Engineer: An arginine on a helix of bacterial small ribosomal subunit protein bS20 lies between loops from both chains of our antibody Fv.

The target is: MANHKSAIKRNRQNTKRRERNRVIKTSVRTAIKKARTAIANGDSNTEQLVKDAEVLLAKAARKGVFHQNNASRKLSRLTSQASAAAK

The starting binder is: VH: QVHLEESGGGLVKPGGSLRLSCVASGFTFSKYLMSWIRQAPGKGLEWLSYINGKGSSTSNADSMKGRFTISRDNARSSLYLQVHSLRVEDTAVYYCARYYLSKDDPSLFLDHWGQGTLVTVSS VL: QSALTQPPSASGTPGQRVTISCSGSSSKIDLFEIHWYQQLPGTAPKLLIYSDNNRPSGVPDRFSGSRSGTSASLAISGLRSEDEADYYCAAFDIFRLATVFGTGTKVTVL

Backbone model:
């Protein structure tokens, strides 16, 4: 039977991990909302904001914050299409 | 009363070209992102393209492969889809649609649709 | 090129509740708002639900949308014969700069 201190330590570590993952998810969602706003308004910084969201999503995926079925997560074409359209 | 009316469809041989038009009324056309969507007979909806209000930025589905060009003329409240090198699989009803616009909500969904124009590609 | 999957059909008798699922192949659907369109036979699609659970003006409250993580649902309560239509979910994928439609569900009223 694990002692009382081992159970408390595991609970504290799990709580920290959950909080870190929550912060990471919020960062990604905030970046996505920013990009959507730029798209809706036709802002000239749309390409950069989509790229910023893409970087944050890739970082979150490497940390296991989102479920990984990554064939469809390759985000390769959207930034290129936005750049070409803007010209 | 928001209204979108497509035209320019018809029967075309493979390899041919068409220009589809969509005339908008009842809203300030130049403020809205506009889109083309198509639906082959008995099939689902396929998004093709959008263009921003100013006409300065577009996005296209991979299926268009440079054969389709979206454009707009804000002075005429008109959206266009130029279609080249048509194939039998391009046979579909083509819809014009408007993206929602709100200063407080950046959601991107199609809040109004035209009734569509049929393009038939056949030898 | 859509990754949004719906059942091909659903059915019910008048007065029943029908639900239609919309799921992505990845956690992408968790990141995006889901919208629903109704397409009556021989007509253009029309907006039914936006941003997961909001009804536009003129849509009866027997249509409702809900969301749980990577899955979204449309519910039709008090099913009526005029609800016989095709239903599509959709999302705007900011990474593809594209609207992505679901595969569509034909609702039949028995």
């Amino acid at each position: 039977m694990a002692n009382h201190k081992s159970a408390i330590k595991r609970n504290r570590q799990n709580t920290k991990r959950r909080e870190r993952n929550r912060v990471i998810k919020t960062s990604v969602r905030t970046a996505i909302k920013k990009a959507r706003t730029a798209i809706a308004n036709g802002d000239s910084n749309t390409e950069q904001l989509v790229k910023d969201a893409e970087v944050l999503l890739a970082k979150a995926a490497r940390k296991g914050v989102f479920h990984q079925n990554n064939a469809s997560r390759k985000l390769s074409r959207l930034t290129s299409q936005a750049s070409a359209a803007a010209k | 009363q928001v209204h979108l009316e497509e035209s320019g469809g018809g029967l075309v041989k493979p390899g041919g070209s068409l220009r589809l038009s969509c005339v908008a009324s009842g809203f300030t056309f130049s403020k809205y992102l506009m889109s083309w969507i198509r639906q082959a007979p008995g099939k689902g909806l396929e998004w093709l393209s959008y263009i921003n209000g100013k006409g300065s930025s577009t996005s296209n589905a991979d299926s268009m492969k440079g054969r389709f060009t979206i454009s707009r003329d804000n002075a005429r409240s008109s959206l266009y889809l130029q279609v080249h090198s048509l194939r039998v699989e391009d046979t579909a009803v083509y819809y014009c649609a408007r993206y929602y616009l709100s200063k407080d909500d950046p959601s991107l969904f199609l809040d109004h649709w035209g009734q569509g124009t049929l393009v038939t590609v056949s030898s | 090129q859509s990754a949004l999957t719906q059942p091909p059909s659903a059915s019910g008798t008048p007065g029943q509740r029908v639900t239609i699922s919309c799921s992505g192949s990845s956690s992408k659907i968790d990141l995006f708002e889901i919208h629903w369109y109704q397409q009556l036979p021989g007509t253009a699609p029309k907006l039914l639900i936006y941003s997961d659970n909001n009804r536009p003006s003129g849509v009866p409250d027997r249509f409702s949308g809900s969301r749980s993580g990577t899955s979204a649902s449309l519910a039709i309560s008090g099913l009526r014969s005029e609800d016989e239509a095709d239903y599509y979910c959709a999302a705007f994928d900011i990474f593809r700069l594209a609207t992505v439609f679901g595969t569509g569900t034909k609702v039949t009223v028995l």

Analyst: That is target R36, which forms a salt bridge with VL E33, numbering sequentially along each chain. Every structure and effect here is a computed prediction, unconfirmed by experiment.

Engineer: Take VH N to H at position 52, with VL L to F at 31, F to M at 92 and I to M at 94. VH N52 grazes target G42, while the VL trio covers target I32, R36, I39, L57 and F66. In what direction, if any, would binding move?

Analyst: Downward, as predicted. VH H52 rests on target G42 and VL F31 adds target V28 and R29, but VL M92 disengages and VL M94 trades target R36 and I39 for A35. Losing that nonpolar cover may hurt, though no swap is isolated.

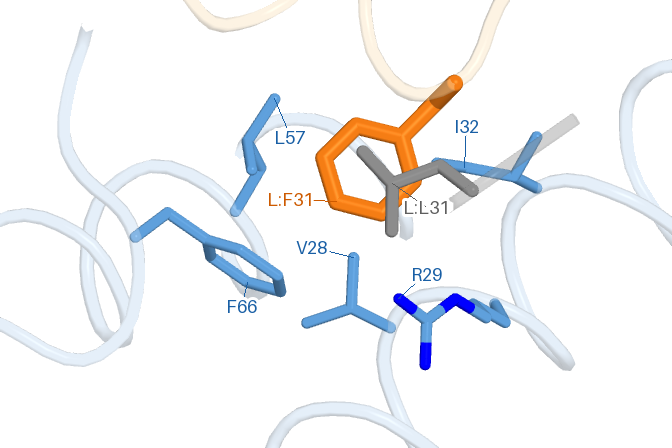
VL L to F at position 31, old side chain gray and new orange, with target V28, R29, I32, L57 and F66 in blue. Throughout, dashed lines are the polar contacts of just the one model drawn; some don't hold up in repeat predictions, and the text doesn't count them.

Engineer: How's binding affected by VH P to G at position 106? This CDR-H3 proline lies against target K33, R36 and T37.

Analyst: Positively, in the prediction, so this becomes the parent sequence. VH G106 makes a backbone hydrogen bond to target R36, and the binder shifts, bringing VH L101 onto target T37 and A40. Glycine's flexibility probably allows a fit that proline's ring prevents.

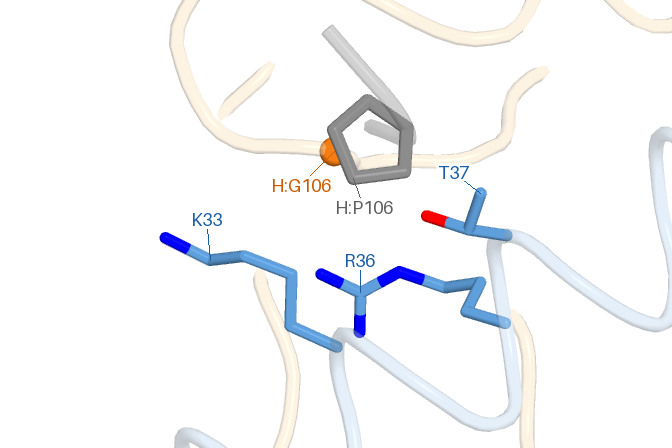
VH P to G at position 106, with target K33, R36 and T37.

Engineer: Can you tell me how binding shifts with VL L to Y at position 31, F to P at 92, F to L at 95 and L to M at 97? Their current contacts include target I32, I39, L57 and F66.

Analyst: It is predicted to shift downward. VL L95 reaches target L75 and L78, and VL M97 adds target R36, but VL Y31 loses steady contact and VL P92 leaves target I39. The combination seems to loosen the hydrophobic fit.

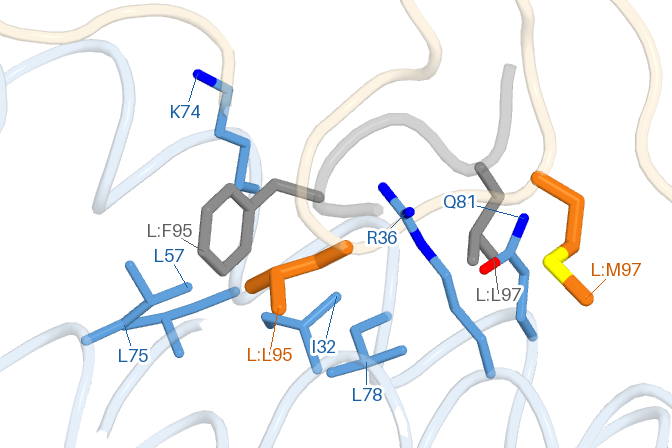
VL F to L at position 95 and L to M at 97, old binder overlaid on the new pose, near target I32, R36, L57 and L78.

Engineer: Which way would VH S to T at position 56 move binding? This CDR-H2 serine has no stable contact.

Analyst: Neither way; predicted binding stays put. Threonine also misses the target, so its extra methyl likely has nothing to cover.

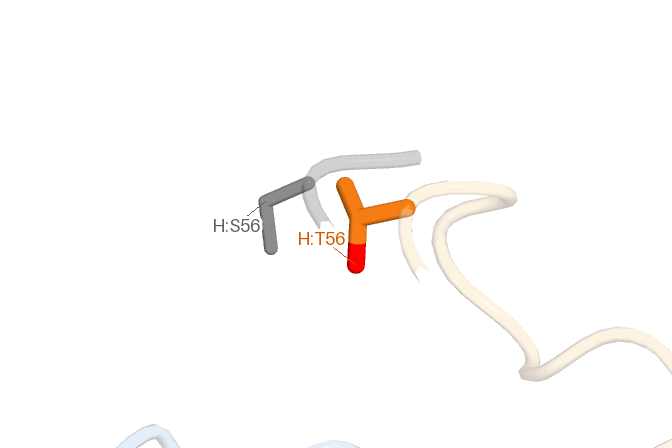
VH S to T at position 56, with no target residue nearby.

Engineer: How's binding affected by VH T to I at position 58, also out of contact in CDR-H2?

Analyst: It isn't, really, as modelled. The binder shifts and VH D105 gains a backbone hydrogen bond to target R36, but the isoleucine finds no partner.

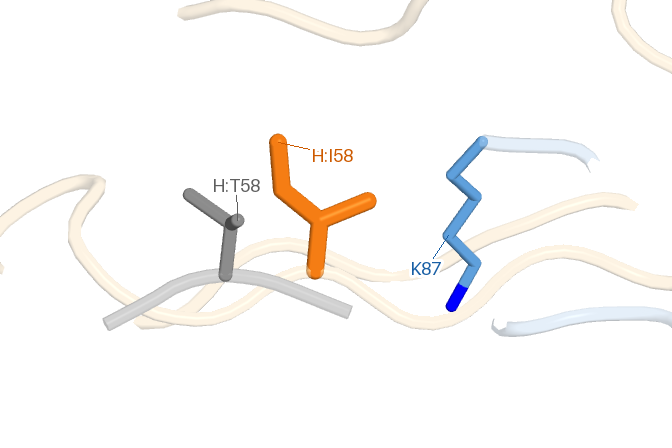
VH T to I at position 58, with target K87.

Engineer: How does binding shift, if at all, with VH D to E at position 104, a CDR-H3 residue without lasting contact?

Analyst: No shift is predicted. The longer acid still engages nothing, and VL D30 loses a salt bridge to target K25 at no apparent cost.

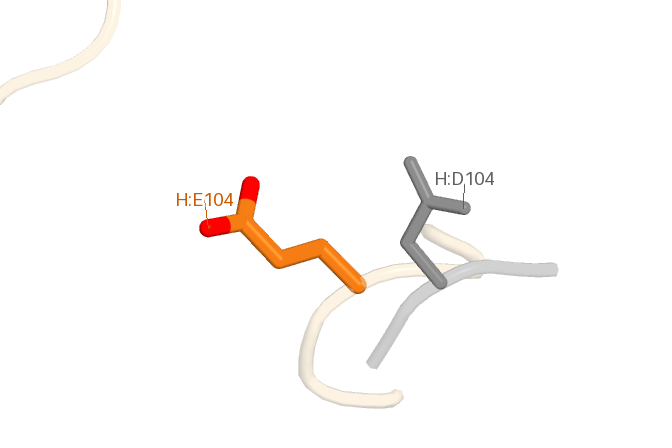
VH D to E at position 104, with no target residue nearby.

Engineer: VH S107 brushes target R36. In what direction would S to A at position 107 move binding?

Analyst: It is expected to stay put. Alanine brushes the same arginine, suggesting the hydroxyl contributes little.

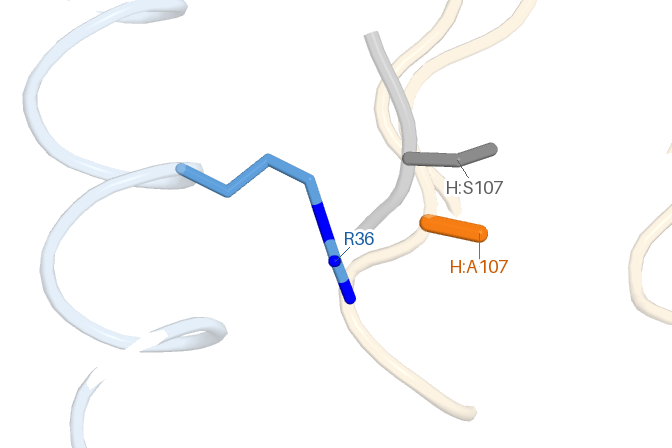
VH S to A at position 107, with target R36.

Engineer: How's binding affected by VL F to Y at position 95? This CDR-L3 ring sits among target I32, A53, E54 and L57.

Analyst: Negatively, by a large predicted margin. Tyrosine hydrogen-bonds to the backbone of target A53 but leaves target I32 as the binder moves. The hydroxyl probably suits this largely nonpolar pocket poorly, and one hydrogen bond may not repay its burial.

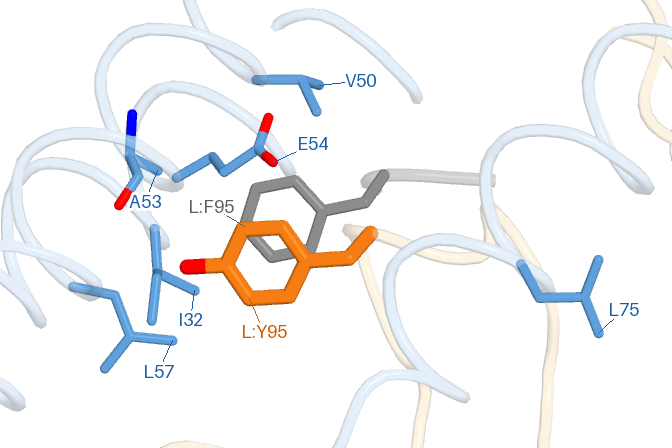
VL F to Y at position 95, with target I32, A53, E54 and L57.

Engineer: How does binding shift with VL K to Q at position 28, D to Q at 30, I to M at 94 and R to V at 96? VL K28 is free, VL D30 pairs with target K25 and R29, VL I94 covers target I32, R36 and I39, and VL R96 meets target L78.

Analyst: It shifts downward in the prediction. VL Q30 loses both salt bridges, VL M94 trades target I39 for A35 and V50, and VL V96 only skims target L78. Lost charge pairing and altered packing could both contribute.

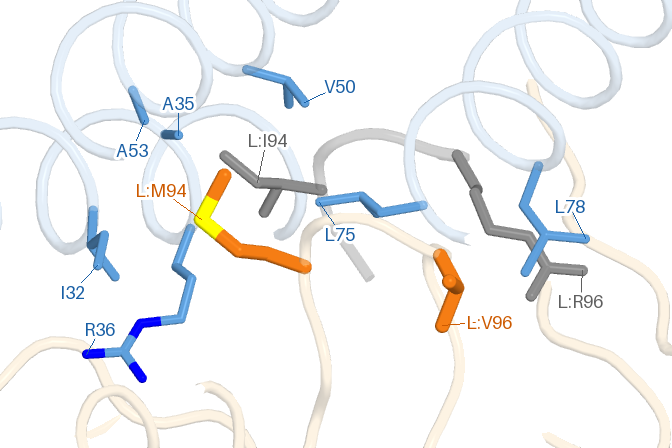
VL I to M at position 94 and R to V at 96, with target I32, A35, R36, V50 and L78.

Engineer: Which way would VL D to E at position 30 move binding, given those CDR-L1 salt bridges?

Analyst: Neither way, as computed. Glutamate keeps both bridges and the contact with target F66, so either acid seems to serve.

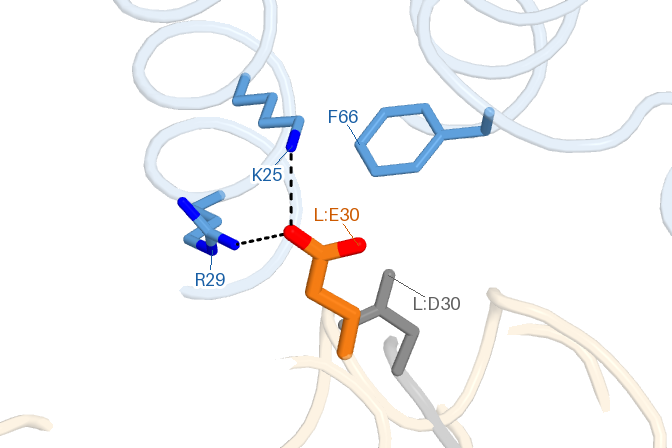
VL D to E at position 30, with target K25, R29 and F66.

Engineer: Consider VH G to L at position 106, with VL F to G at 92, F to L at 95 and V to I at 100. VH G106 bonds to target R36, VL F92 covers target R36 and I39, VL F95 occupies its pocket, and VL V100 is uninvolved. How's binding affected?

Analyst: Negatively, by prediction. The binder docks differently, with VH L106 on target F66, VL G92 detached and VL L95 losing target E54. Removing two rings and a flexible glycine may undo the fit, but their effects can't be separated.

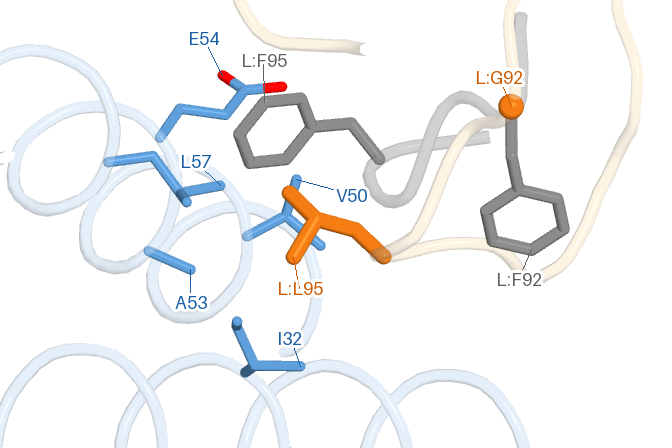
VL F to L at position 95 and F to G at 92, old binder overlaid on the new pose, near target I32, A53 and L57.

Engineer: Does binding shift with VL P to A at position 56, which makes no regular contact from CDR-L2?

Analyst: It doesn't, as modelled, presumably because alanine stays off the target too.

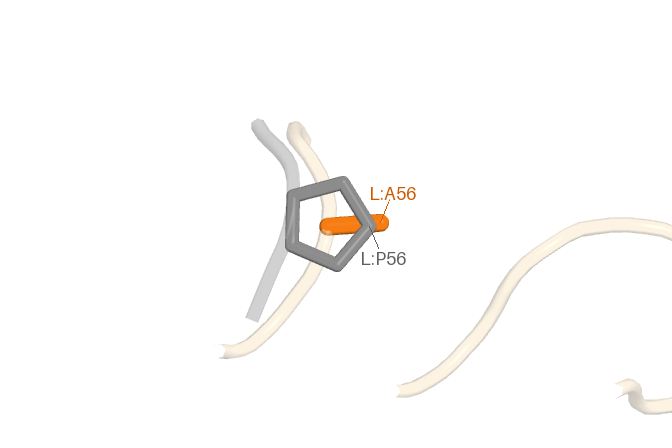
VL P to A at position 56, old binder overlaid on the new pose, with no target residue nearby.

Engineer: Take VH N to S at position 52 and T to I at 58, with VL K to I at 28 and D to E at 30. VH N52 grazes target G42, VL D30 holds its salt bridges, and the others are free. In what direction would binding move?

Analyst: Upward, in the prediction, and this variant becomes the parent sequence. The binder resettles, with VH I58 bonding backbone to backbone with target T79 and leaning on target Q81. VL E30 exchanges its salt bridges for a hydrogen bond to target N70, and VH S56 bonds to the backbone of target G42. VH S52 still only grazes, and VL I28 stays free. The swaps at VH 58 and VL 30 are each neutral alone, so the gain probably depends on the combination or on the other two.

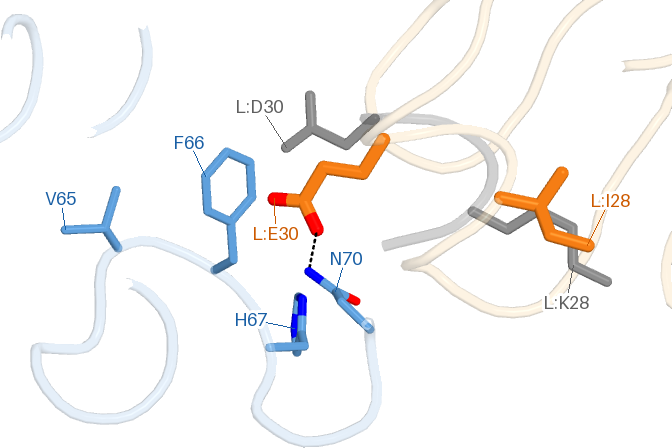
VL D to E at position 30 and K to I at 28, old binder overlaid on the new pose, near target V65, F66, H67 and N70.

Engineer: How's binding affected by VH L to F at position 33? This CDR-H1 leucine just reaches target I39 and A40.

Analyst: Very negatively, as predicted. The ring settles on both, but the binder moves, VH Y50 leaves target I39, and the hydrogen bonds to target G42 and T79 disappear. The added bulk likely levers CDR-H2 away.

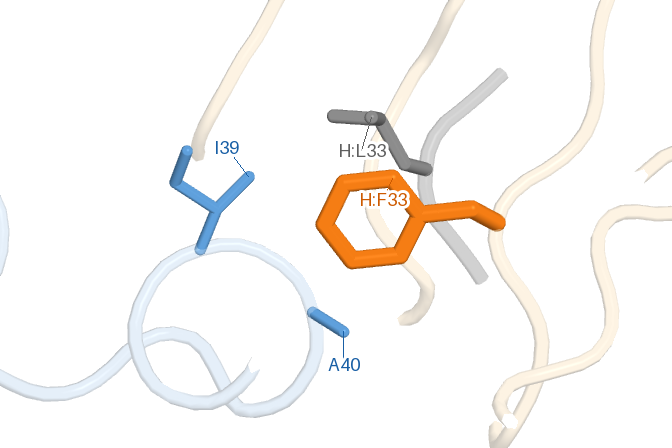
VH L to F at position 33, with target I39 and A40.

Engineer: How does binding shift with VH I to S at position 51, plus VL E to L at 30, F to Y at 95 and R to M at 96? VH I51 is out of contact, VL E30 meets target R29, F66 and N70, VL F95 fills its pocket and bonds to the backbone of target K74, and VL R96 skims that target loop.

Analyst: Predicted binding shifts sharply downward. VL L30 disengages and VL Y95 leaves target A53, L57 and K74. VL M96 gains target L78, but two CDR-H2 hydrogen bonds vanish. Tyrosine is a plausible cause, given its effect alone, though the other swaps may contribute.

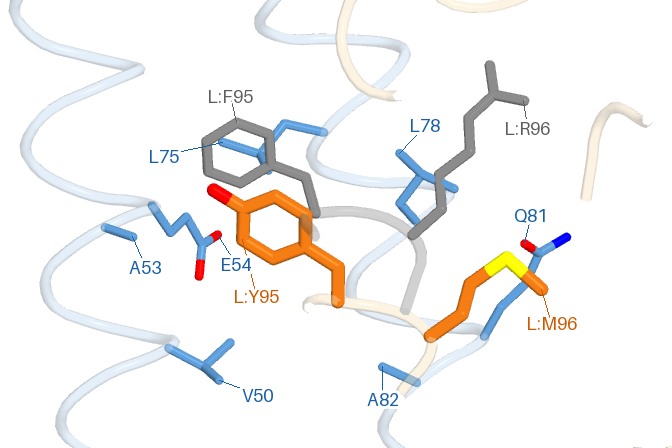
VL F to Y at position 95 and R to M at 96, with target V50, E54, L75 and L78.

Engineer: Which design comes out best?

Analyst: The one carrying VH S52, I58 and G106 with VL I28 and E30. It is predicted to bind far better than the start, with a confidently modelled interface: VH: QVHLEESGGGLVKPGGSLRLSCVASGFTFSKYLMSWIRQAPGKGLEWLSYISGKGSSISNADSMKGRFTISRDNARSSLYLQVHSLRVEDTAVYYCARYYLSKDDGSLFLDHWGQGTLVTVSS VL: QSALTQPPSASGTPGQRVTISCSGSSSIIELFEIHWYQQLPGTAPKLLIYSDNNRPSGVPDRFSGSRSGTSASLAISGLRSEDEADYYCAAFDIFRLATVFGTGTKVTVL

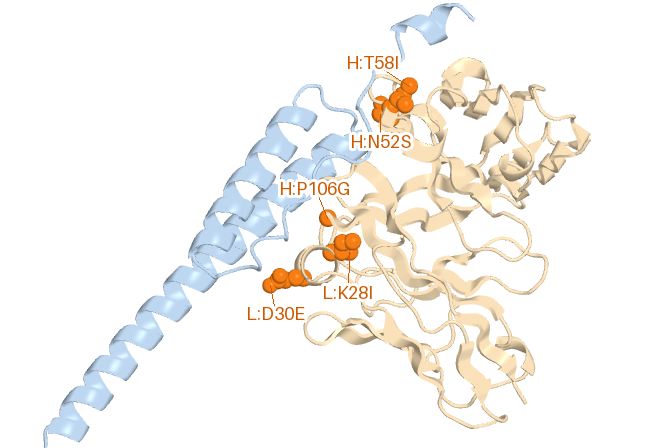
The final complex, target pale blue and binder pale orange, with side chains that differ from the start as orange spheres.

Engineer: What does this target want from a binder?

Analyst: The predictions favor nonpolar cover over target I32, I39, L57 and F66, supplied by VL L31, F92, I94, F95 and L97. The evidence is clearest for phenylalanine at VL 95, since the others change only in groups. Target R36 suits an acid at VL 33 and a flexible glycine at VH 106. At the edges, the predictions favor either acid at VL 30 and a CDR-H2 close enough for backbone bonds to target T79 and Q81.

They disfavor tyrosine at VL 95, a bulky ring at VH 33, and combinations that pull VL 92 or 94 off target I39. A new local contact can be a poor trade when it displaces the rest of the interface.